# Shaping a nanobody against a YgiT-type zinc finger protein

Let's begin with a nanobody of 116 residues, modelled against a YgiT-type zinc finger domain-containing protein from Chloroflexota, possibly just one domain of it.

Here is the target: MKCDTCGGNLANKEVTYRIELDGRLIVVENVPARVSSQCGETYFSGPTVERIQKTAWDQQAPSRIIETAVFDFANT

And here is the starting nanobody: QVQLQESGGGLVQAGGSLRLSCAASGNISSISSYGWYRQAPGKEREFVAGIDSYGTYYADSVKGRFTISRDNAKNTVYLQMNSLKPEDTAVYYCAALDMKEQRSYWGQGTQVTVSS

Modelled complex:
């Protein structure tokens, strides 16, 4: 069980995955992943990738809504 | 940067067929999934079909009538639309998900009009 990027060991973890779709931020919590202990690269299984992509595509009712601050760099 | 260009839209009578194409170019090596959305006048954009290395996905309203496919050698995604209905009239958009860069890319759309 080795990282393709750095050759280090992979550890099983749950991570939060974020992806922008059509101007919206989709957040998927508690995603099972394998994470390199050496470089931090994250790997998802095929079934996990499928679930993330379906969630992003279909936009089913979310568990909850979060508010997040957005700043325009030109105004900072 | 990823560019997506749709083609193949047009006017067709109900019961007819059309095949949409979406050509992808640019830095596409990390694209994990392609899909089609559509937007009818006065309605929100809705998912139609998606494809990745694990399979295909369809909205209930198009299952059995539409088929998404991909030609990796040409970097092109297709939507075969059969048994078209007037309610399929919409602008159809190609989209791509880049899970590594955590973002989506969109084409400009192609009009499909189904007359009765």
């Amino acid at each position: 069980m080795k990282c393709d990027t750095c050759g280090g060991n992979l550890a099983n973890k749950e991570v939060t995955y974020r992806i922008e779709l059509d101007g919206r931020l989709i957040v998927v919590e508690n995603v099972p992943a394998r994470v390199s202990s050496q470089c931090g690269e994250t790997y998802f299984s095929g079934p996990t990738v499928e679930r993330i992509q379906k969630t992003a595509w279909d936009q089913q009712a979310p568990s909850r809504i979060i508010e997040t601050a957005v700043f325009d760099f030109a105004n900072t | 940067q990823v560019q997506l260009q749709e083609s193949g839209g047009g006017l067709v009578q109900a019961g007819g067929s059309l095949r949409l194409s979406c050509a992808a170019s640019g830095n596409i090596s990390s694209i994990s999934s392609y899909g089609w959305y559509r937007q009818a006048p006065g309605k929100e954009r809705e998912f139609v079909a998606g494809i990745d290395s694990y399979g295909t996905y369809y909205a209930d309203s198009v299952k059995g009538r539409f088929t998404i496919s991909r030609d990796n050698a040409k970097n092109t995604v297709y939507l075969q639309m059969n048994s078209l209905k007037p309610e399929d009239t919409a602008v159809y958009y190609c989209a791509a998900l880049d899970m590594k860069e955590q973002r989506s890319y969109w084409g400009q759309g192609t009009q499909v009009t189904v007359s009765s």

Numbering runs sequentially along each chain, with no antibody scheme. However believable they look, all these structures and binding effects are computed, and none is measured.

The nanobody straddles a strand and a helix. Its CDR3 runs along the target's strand from Tyr17 to Leu21, with binder Gln102 and Ser104 hydrogen bonding to the backbone. CDR1 and CDR2 face the helix, around target Glu50 and Gln53. The target's Trp57 nestles among binder Ser33, Tyr37, Phe47, Ala95 and Leu97.

## The strand edge and the helix face

Trial 1 is Y34F/S104F. Binder Tyr34 only grazes target Trp57, while Ser104 hydrogen bonds with target Glu20 and Asp22 and rests against Leu21. Predicted affinity decreases from the start, and the complex cannot be placed reliably. Both mutations remove a hydroxyl, but I suspect the serine's matters more, since a phenyl ring cannot replace its bonds.

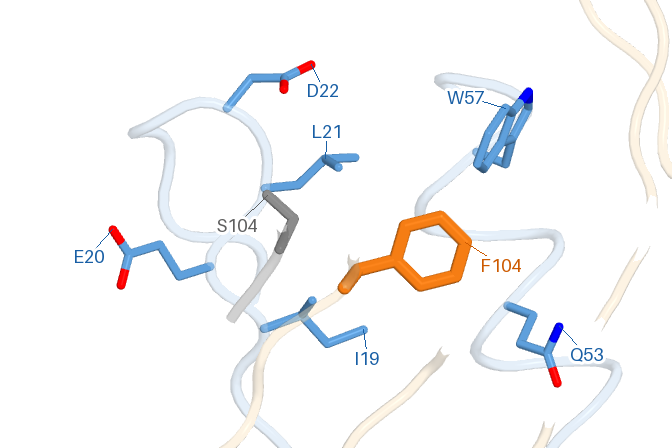
S104F beside target Glu20, Leu21 and Asp22, with the old side chain gray, the new one orange and target residues blue. Dashes in these pictures mark polar contacts in a single prediction; the text counts only contacts that most of the models share.

Trial 2 tries Y54R/Y57R/A96P/R103E. The binder's Tyr54 lies against target Gly46 and Val49, and its Tyr57 against Glu50 and Lys54; Ala96 and Arg103 hardly reach the target. We get a large decrease in predicted affinity and no dependable pose. Proline might distort CDR3, or Arg57 might repel target Lys54, but we cannot separate the causes.

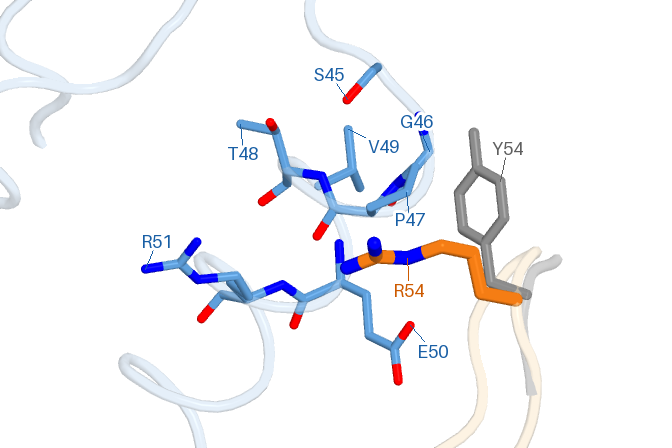
Y54R, laid onto the earlier design's pose, near target Gly46, Val49 and Glu50.

Trial 3 brings S32N/D52N/Y54R/Q102P. Binder Ser32 and Asp52 hydrogen bond to target Gln53, Tyr54 touches the start of the helix, and Gln102 bonds to the backbone at target Arg18 and Glu20. Predicted affinity decreases, leaving the pose uncertain. Proline is a natural suspect, having neither glutamine's amide nor a backbone NH for strand pairing.

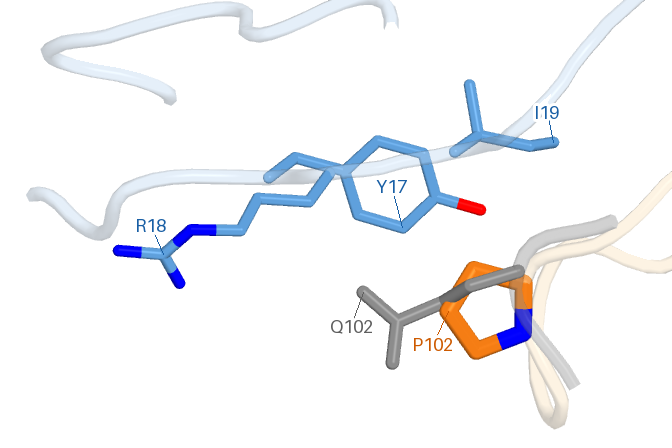
Q102P next to target Tyr17, Arg18 and Ile19.

Trial 4 is a single mutation, Y57F, at the binder ring that leans on target Glu50 and Lys54. Here predicted affinity increases, and this becomes the best design so far. Phe57 keeps target Lys54 but trades Glu50 for Trp57, and binder Leu97 now reaches target Leu21. Losing the hydroxyl probably lets the ring settle into less polar surroundings. Notice, though, that binder Asp52 now lies near target Glu50, negative beside negative.

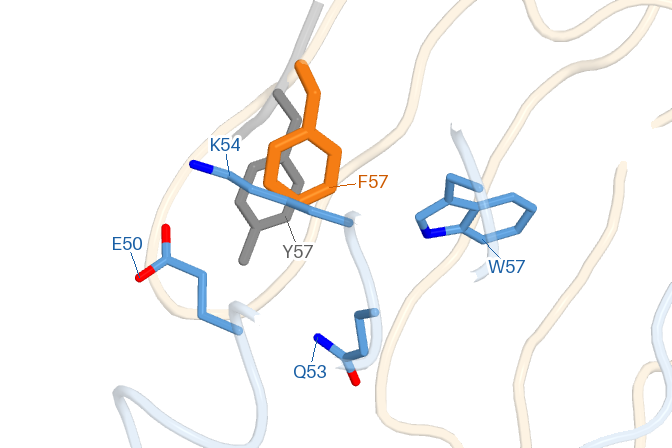
Y57F among target Glu50, Gln53, Lys54 and Trp57.

Trial 5 adds S30H/G55S, at two binder positions with no lasting target contact. Predicted affinity increases over the best design so far, so both are carried forward with Phe57. The contacts don't explain this. Neither new residue engages the target, and binder Asp52 even loses its bond to target Gln53, while Ser33 and Tyr54 give up some packing. An effect on loop shape is only a guess.

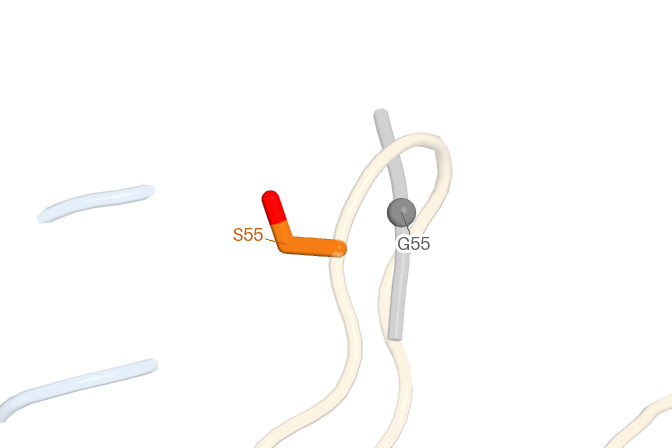
G55S, with no target residue near enough to draw.

## Around the target's Trp57 and Gln53

Trial 6 makes S33L/S104Y. Binder Ser33 touches target Gln53 and hydrogen bonds to Trp57, while Ser104 holds target Glu20. The decrease in predicted affinity is large, and no trustworthy pose emerges. Both sites probably suit a small polar side chain better than a bulky one.

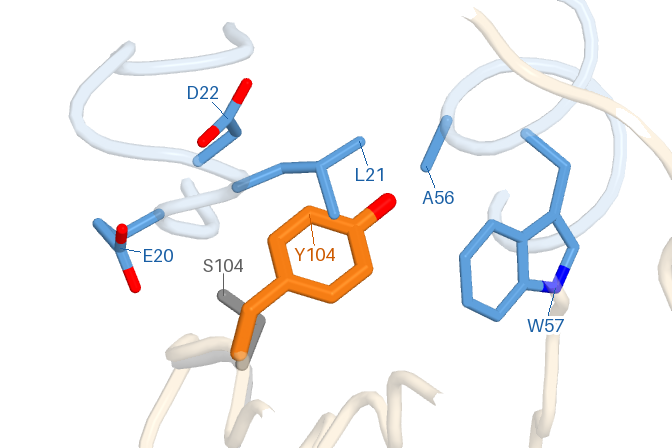
S104Y, laid onto the earlier design's pose, near target Glu20, Leu21 and Asp22.

Trial 7 combines S33V/F57S/A96K/L97I. All four binder residues meet target Trp57, Ala96 only faintly; Phe57 also touches target Lys54, and Leu97 reaches Ile19 and Gln53. Predicted affinity decreases sharply, with no clear placement. Removing a ring, dropping a hydroxyl and shifting leucine's branch could each loosen the fit around the tryptophan.

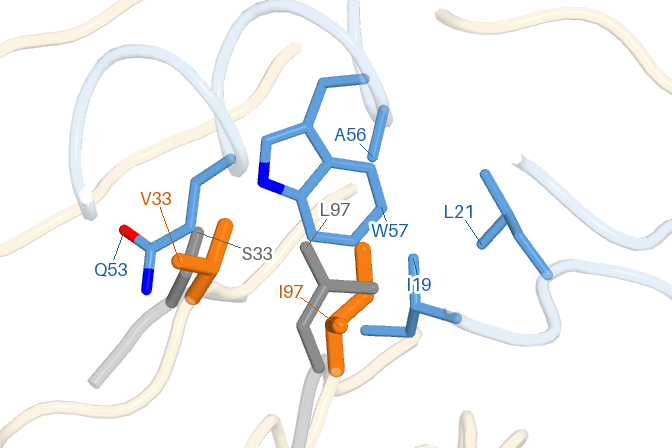
L97I and S33V, laid onto the earlier design's pose, near target Ile19, Gln53 and Trp57.

Trial 8 is Y34A/D52Q, changing the binder tyrosine that skims target Trp57 and the aspartate close to target Glu50. Predicted affinity decreases a great deal. Yet look at the contacts: Gln52 hydrogen bonds to target Glu50 and touches Gln53, binder Lys100 gains a salt bridge to target Glu41, and Ala34 still skims Trp57. These don't account for the loss. Perhaps Tyr34 supports the binder's own loops.

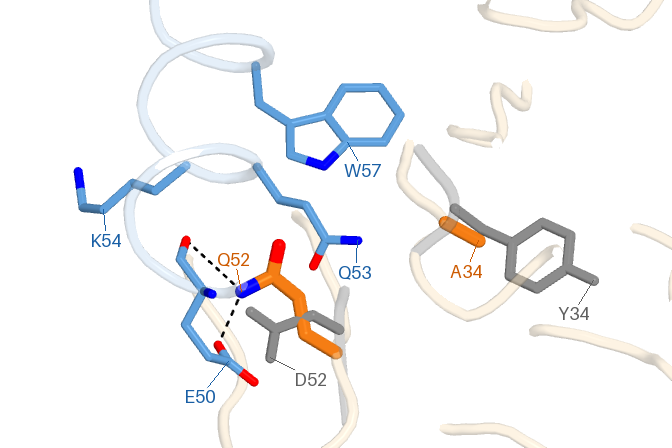
D52Q and Y34A with target Glu50, Gln53, Lys54 and Trp57.

## CDR3 and its neighbours

In trial 9, Q102W stands alone. Binder Gln102 lies against target Tyr17, bonds through its side chain to the Arg18 backbone, and pairs main chains with Glu20. The result is a steep decrease in predicted affinity and an unresolved pose. This time we can blame one mutation. The bulky indole probably cannot reproduce the slender amide's bond to the strand.

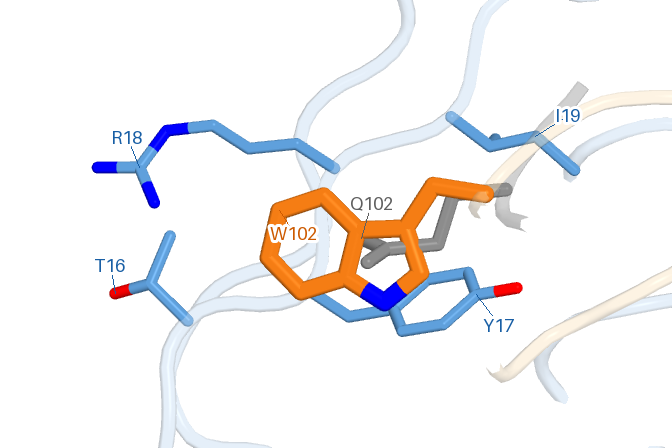
Q102W beside target Tyr17, Arg18 and Ile19.

Trial 10 tries Y34R/S104T, replacing the binder's light touch on target Trp57 and its serine against Glu20 and Leu21. Predicted affinity decreases heavily, and the model finds no convincing arrangement. Threonine keeps a hydroxyl, so its methyl may crowd the strand, but Arg34 could equally be responsible.

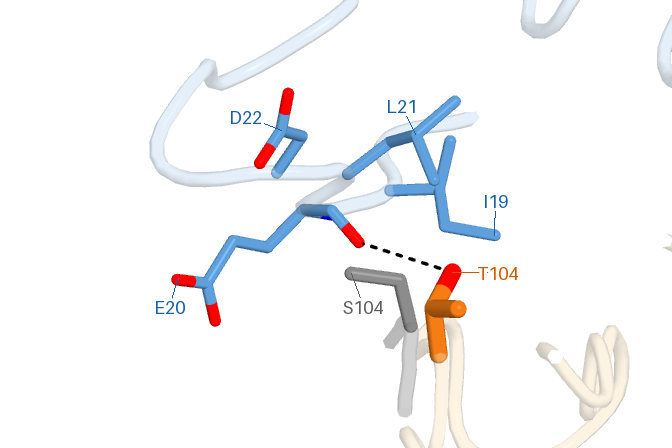
S104T near target Glu20, Leu21 and Asp22.

Trial 11 pairs Y34R/G50S, at binder positions that both just brush target Trp57. Again there is a large decrease in predicted affinity, without a reliable pose. Ser104 is intact here, so a loss doesn't require changing it. The new charge or the filled glycine site may disturb the tryptophan's surroundings.

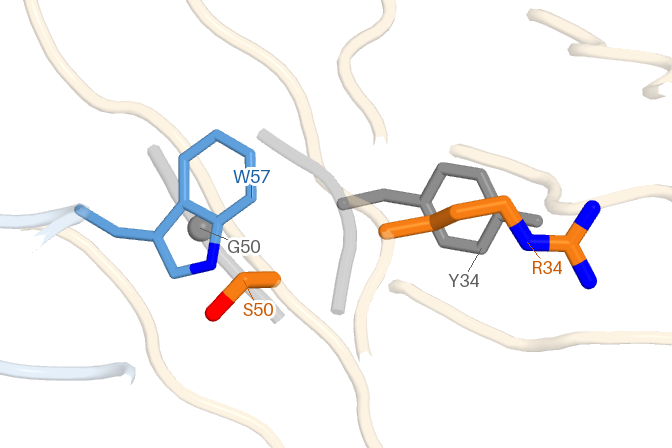
G50S and Y34R around target Trp57.

Trial 12 makes Y34P/A95Y/L97Q/Q102F. Binder Ala95 and Leu97 press against target Trp57, Tyr34 borders it, and Gln102 holds the strand. Predicted affinity decreases drastically, and the placement is doubtful. Plausible causes abound: proline's rigidity, crowding at 95, polarity at 97 and the missing amide at 102.

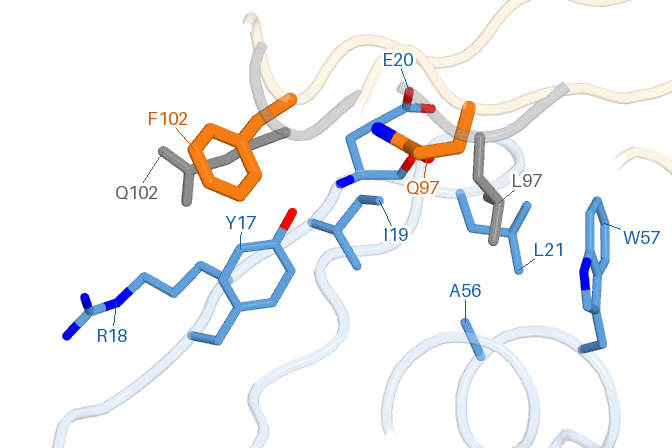
L97Q and Q102F, laid onto the earlier design's pose, near target Tyr17, Ile19 and Trp57.

Trial 13 is S33I/G35V/D52E/Q102F. Binder Ser33 bonds to target Trp57, Gly35 grazes it, Asp52 neighbours target Glu50, and Gln102 bonds to Arg18. We see a large decrease in predicted affinity, with the pose unsettled. Two polar side chains become hydrophobic, likely costing their bonds, and glutamate preserves the negative charge at 52.

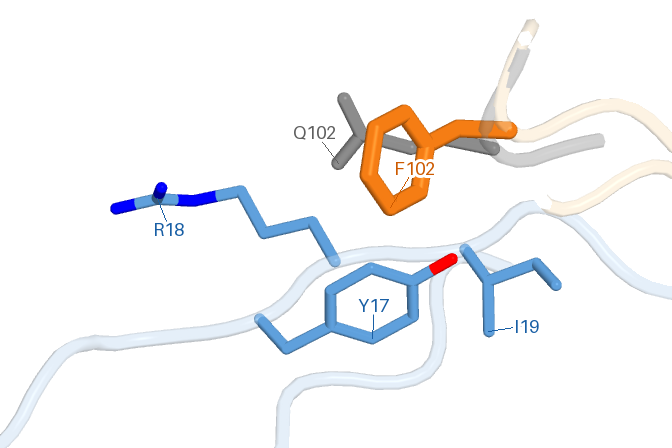
Q102F, laid onto the earlier design's pose, beside target Tyr17, Arg18 and Ile19.

## CDR2 and the target's Glu50

Trial 14 brings S32N/G50L/Y54Q/Q102L. Binder Ser32 bonds to target Gln53, Gly50 borders Trp57, Tyr54 now rests on Glu50, and Gln102 grips the strand. Predicted affinity decreases greatly, and no credible pose appears. Leucine at 102 cannot supply the amide's bond, and leucine at 50 may crowd the tryptophan, though neither is isolated.

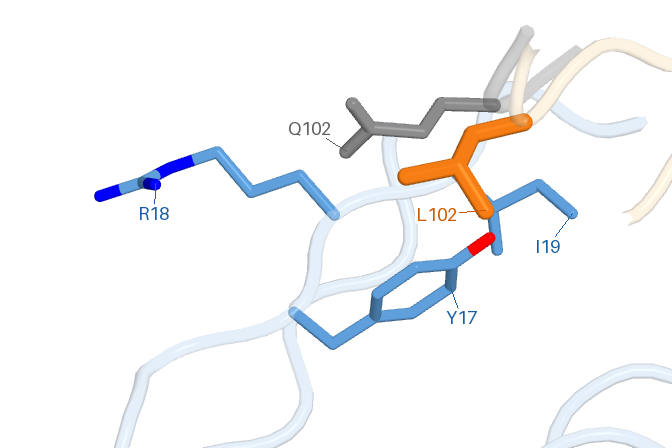
Q102L, laid onto the earlier design's pose, near target Tyr17, Arg18 and Ile19.

Trial 15 combines D52N/Y54R/A95T/K100Y. Binder Asp52 and Tyr54 sit by target Glu50, Ala95 touches target Trp57, and Lys100 has no regular partner. Predicted affinity increases, and all four join the best design so far. Asn52 hydrogen bonds to target Gln53 and the Glu50 backbone, while Arg54 forms a salt bridge with Glu50. Thr95 stays against Trp57, and Tyr100 only skims target Tyr17 and Glu41. Binder Tyr37, Phe47 and Leu97 also pick up packing.

Replacing repulsion with attraction at target Glu50 is a likely explanation, but no single mutation earns the credit. Remember that Y54R lost in trial 2, and again with D52N in trial 3. Their companion mutations, or the earlier background, may have masked a benefit.

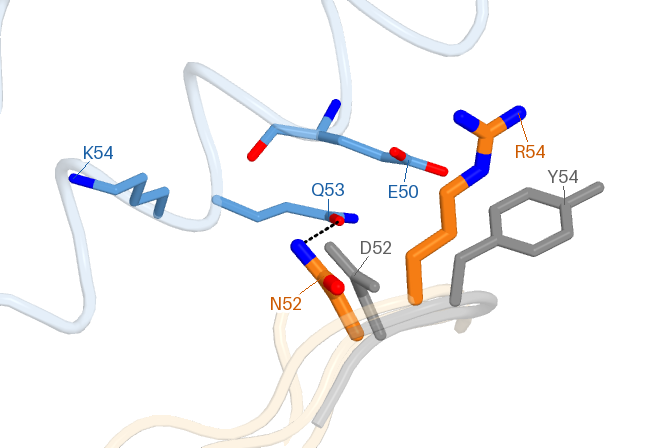
D52N and Y54R facing target Glu50, Gln53 and Lys54.

## Binder loops over both surfaces

Trial 16 tries F57Y/L97I/Y100E/Q102R. Binder Phe57 touches target Lys54, Trp57 and Asp58, Leu97 spans strand and helix, Tyr100 skims target Glu41, and Gln102 bonds to Arg18. Predicted affinity decreases steeply from the best design so far, with no secure pose. The set undoes trial 4 and may also put like charges beside target Glu41 and Arg18.

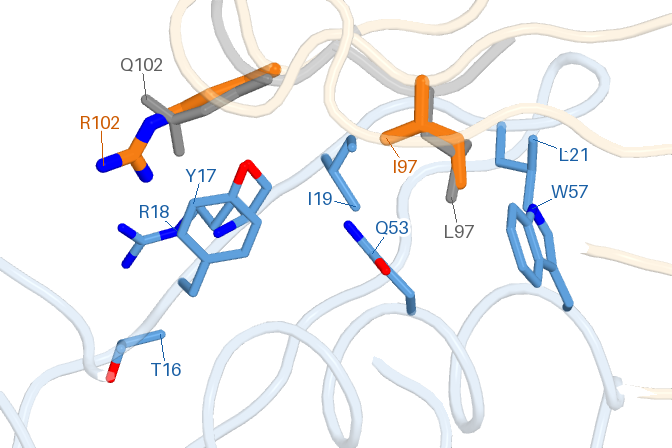
Q102R and L97I near target Tyr17, Arg18, Ile19 and Trp57.

Trial 17 is S29D, at a CDR1 position with no persistent target contact. Predicted affinity is essentially unchanged, and the mutation is not kept. Asp29 finds no partner either, so its charge probably sits too far away to matter.

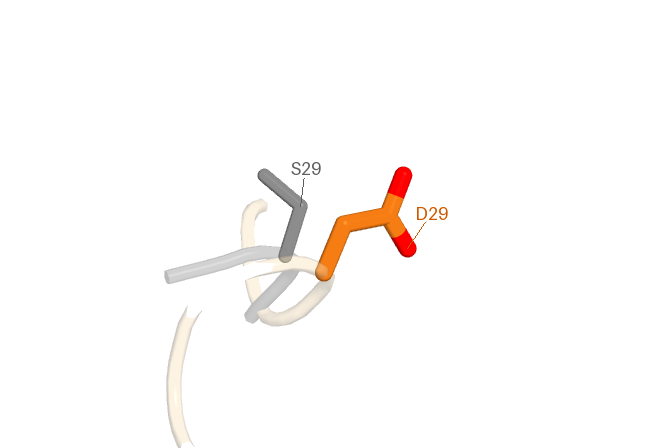
S29D, with no target residue close enough to show.

## What this target wants

The overall best is the design from trial 15, carrying S30H/D52N/Y54R/G55S/Y57F/A95T/K100Y. Its predicted affinity is far above the start's, and its modelled interface is moderately confident.

Here is its sequence: QVQLQESGGGLVQAGGSLRLSCAASGNISHISSYGWYRQAPGKEREFVAGINSRSTFYADSVKGRFTISRDNAKNTVYLQMNSLKPEDTAVYYCTALDMYEQRSYWGQGTQVTVSS

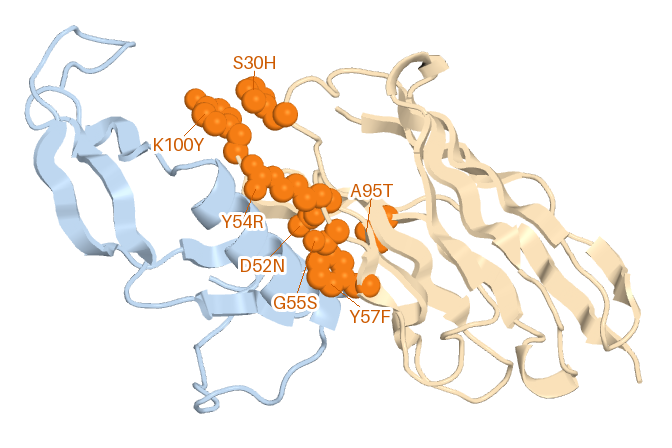
The whole final complex, with the target pale blue, the binder pale orange and side chains that differ from the start as orange spheres.

So what do the predictions favor? Along the target's strand, they favor main-chain pairing with slim, polar binder side chains: glutamine at 102 and serine at 104. Binder Met99 and Leu97 supply the hydrophobic bridge to the helix.

Around the target's Trp57, they favor a snug, largely nonpolar cradle of binder Tyr37, Phe47, Phe57 and Leu97, with a small residue at 95. Small hydrogen bonding serines at binder positions 32 and 33 serve target Gln53 and Trp57. Facing target Glu50, they favor a neutral amide at 52 and a positive charge at 54, though these succeed only as part of a set.

The clearest thing to avoid is a bulky ring at binder position 102. With less certainty, because the mutations come in groups, the predictions also argue against enlarging Ser33 or Ser104, filling Gly35 or Gly50, and replacing Leu97 or Tyr34, however little that tyrosine seems to touch the target.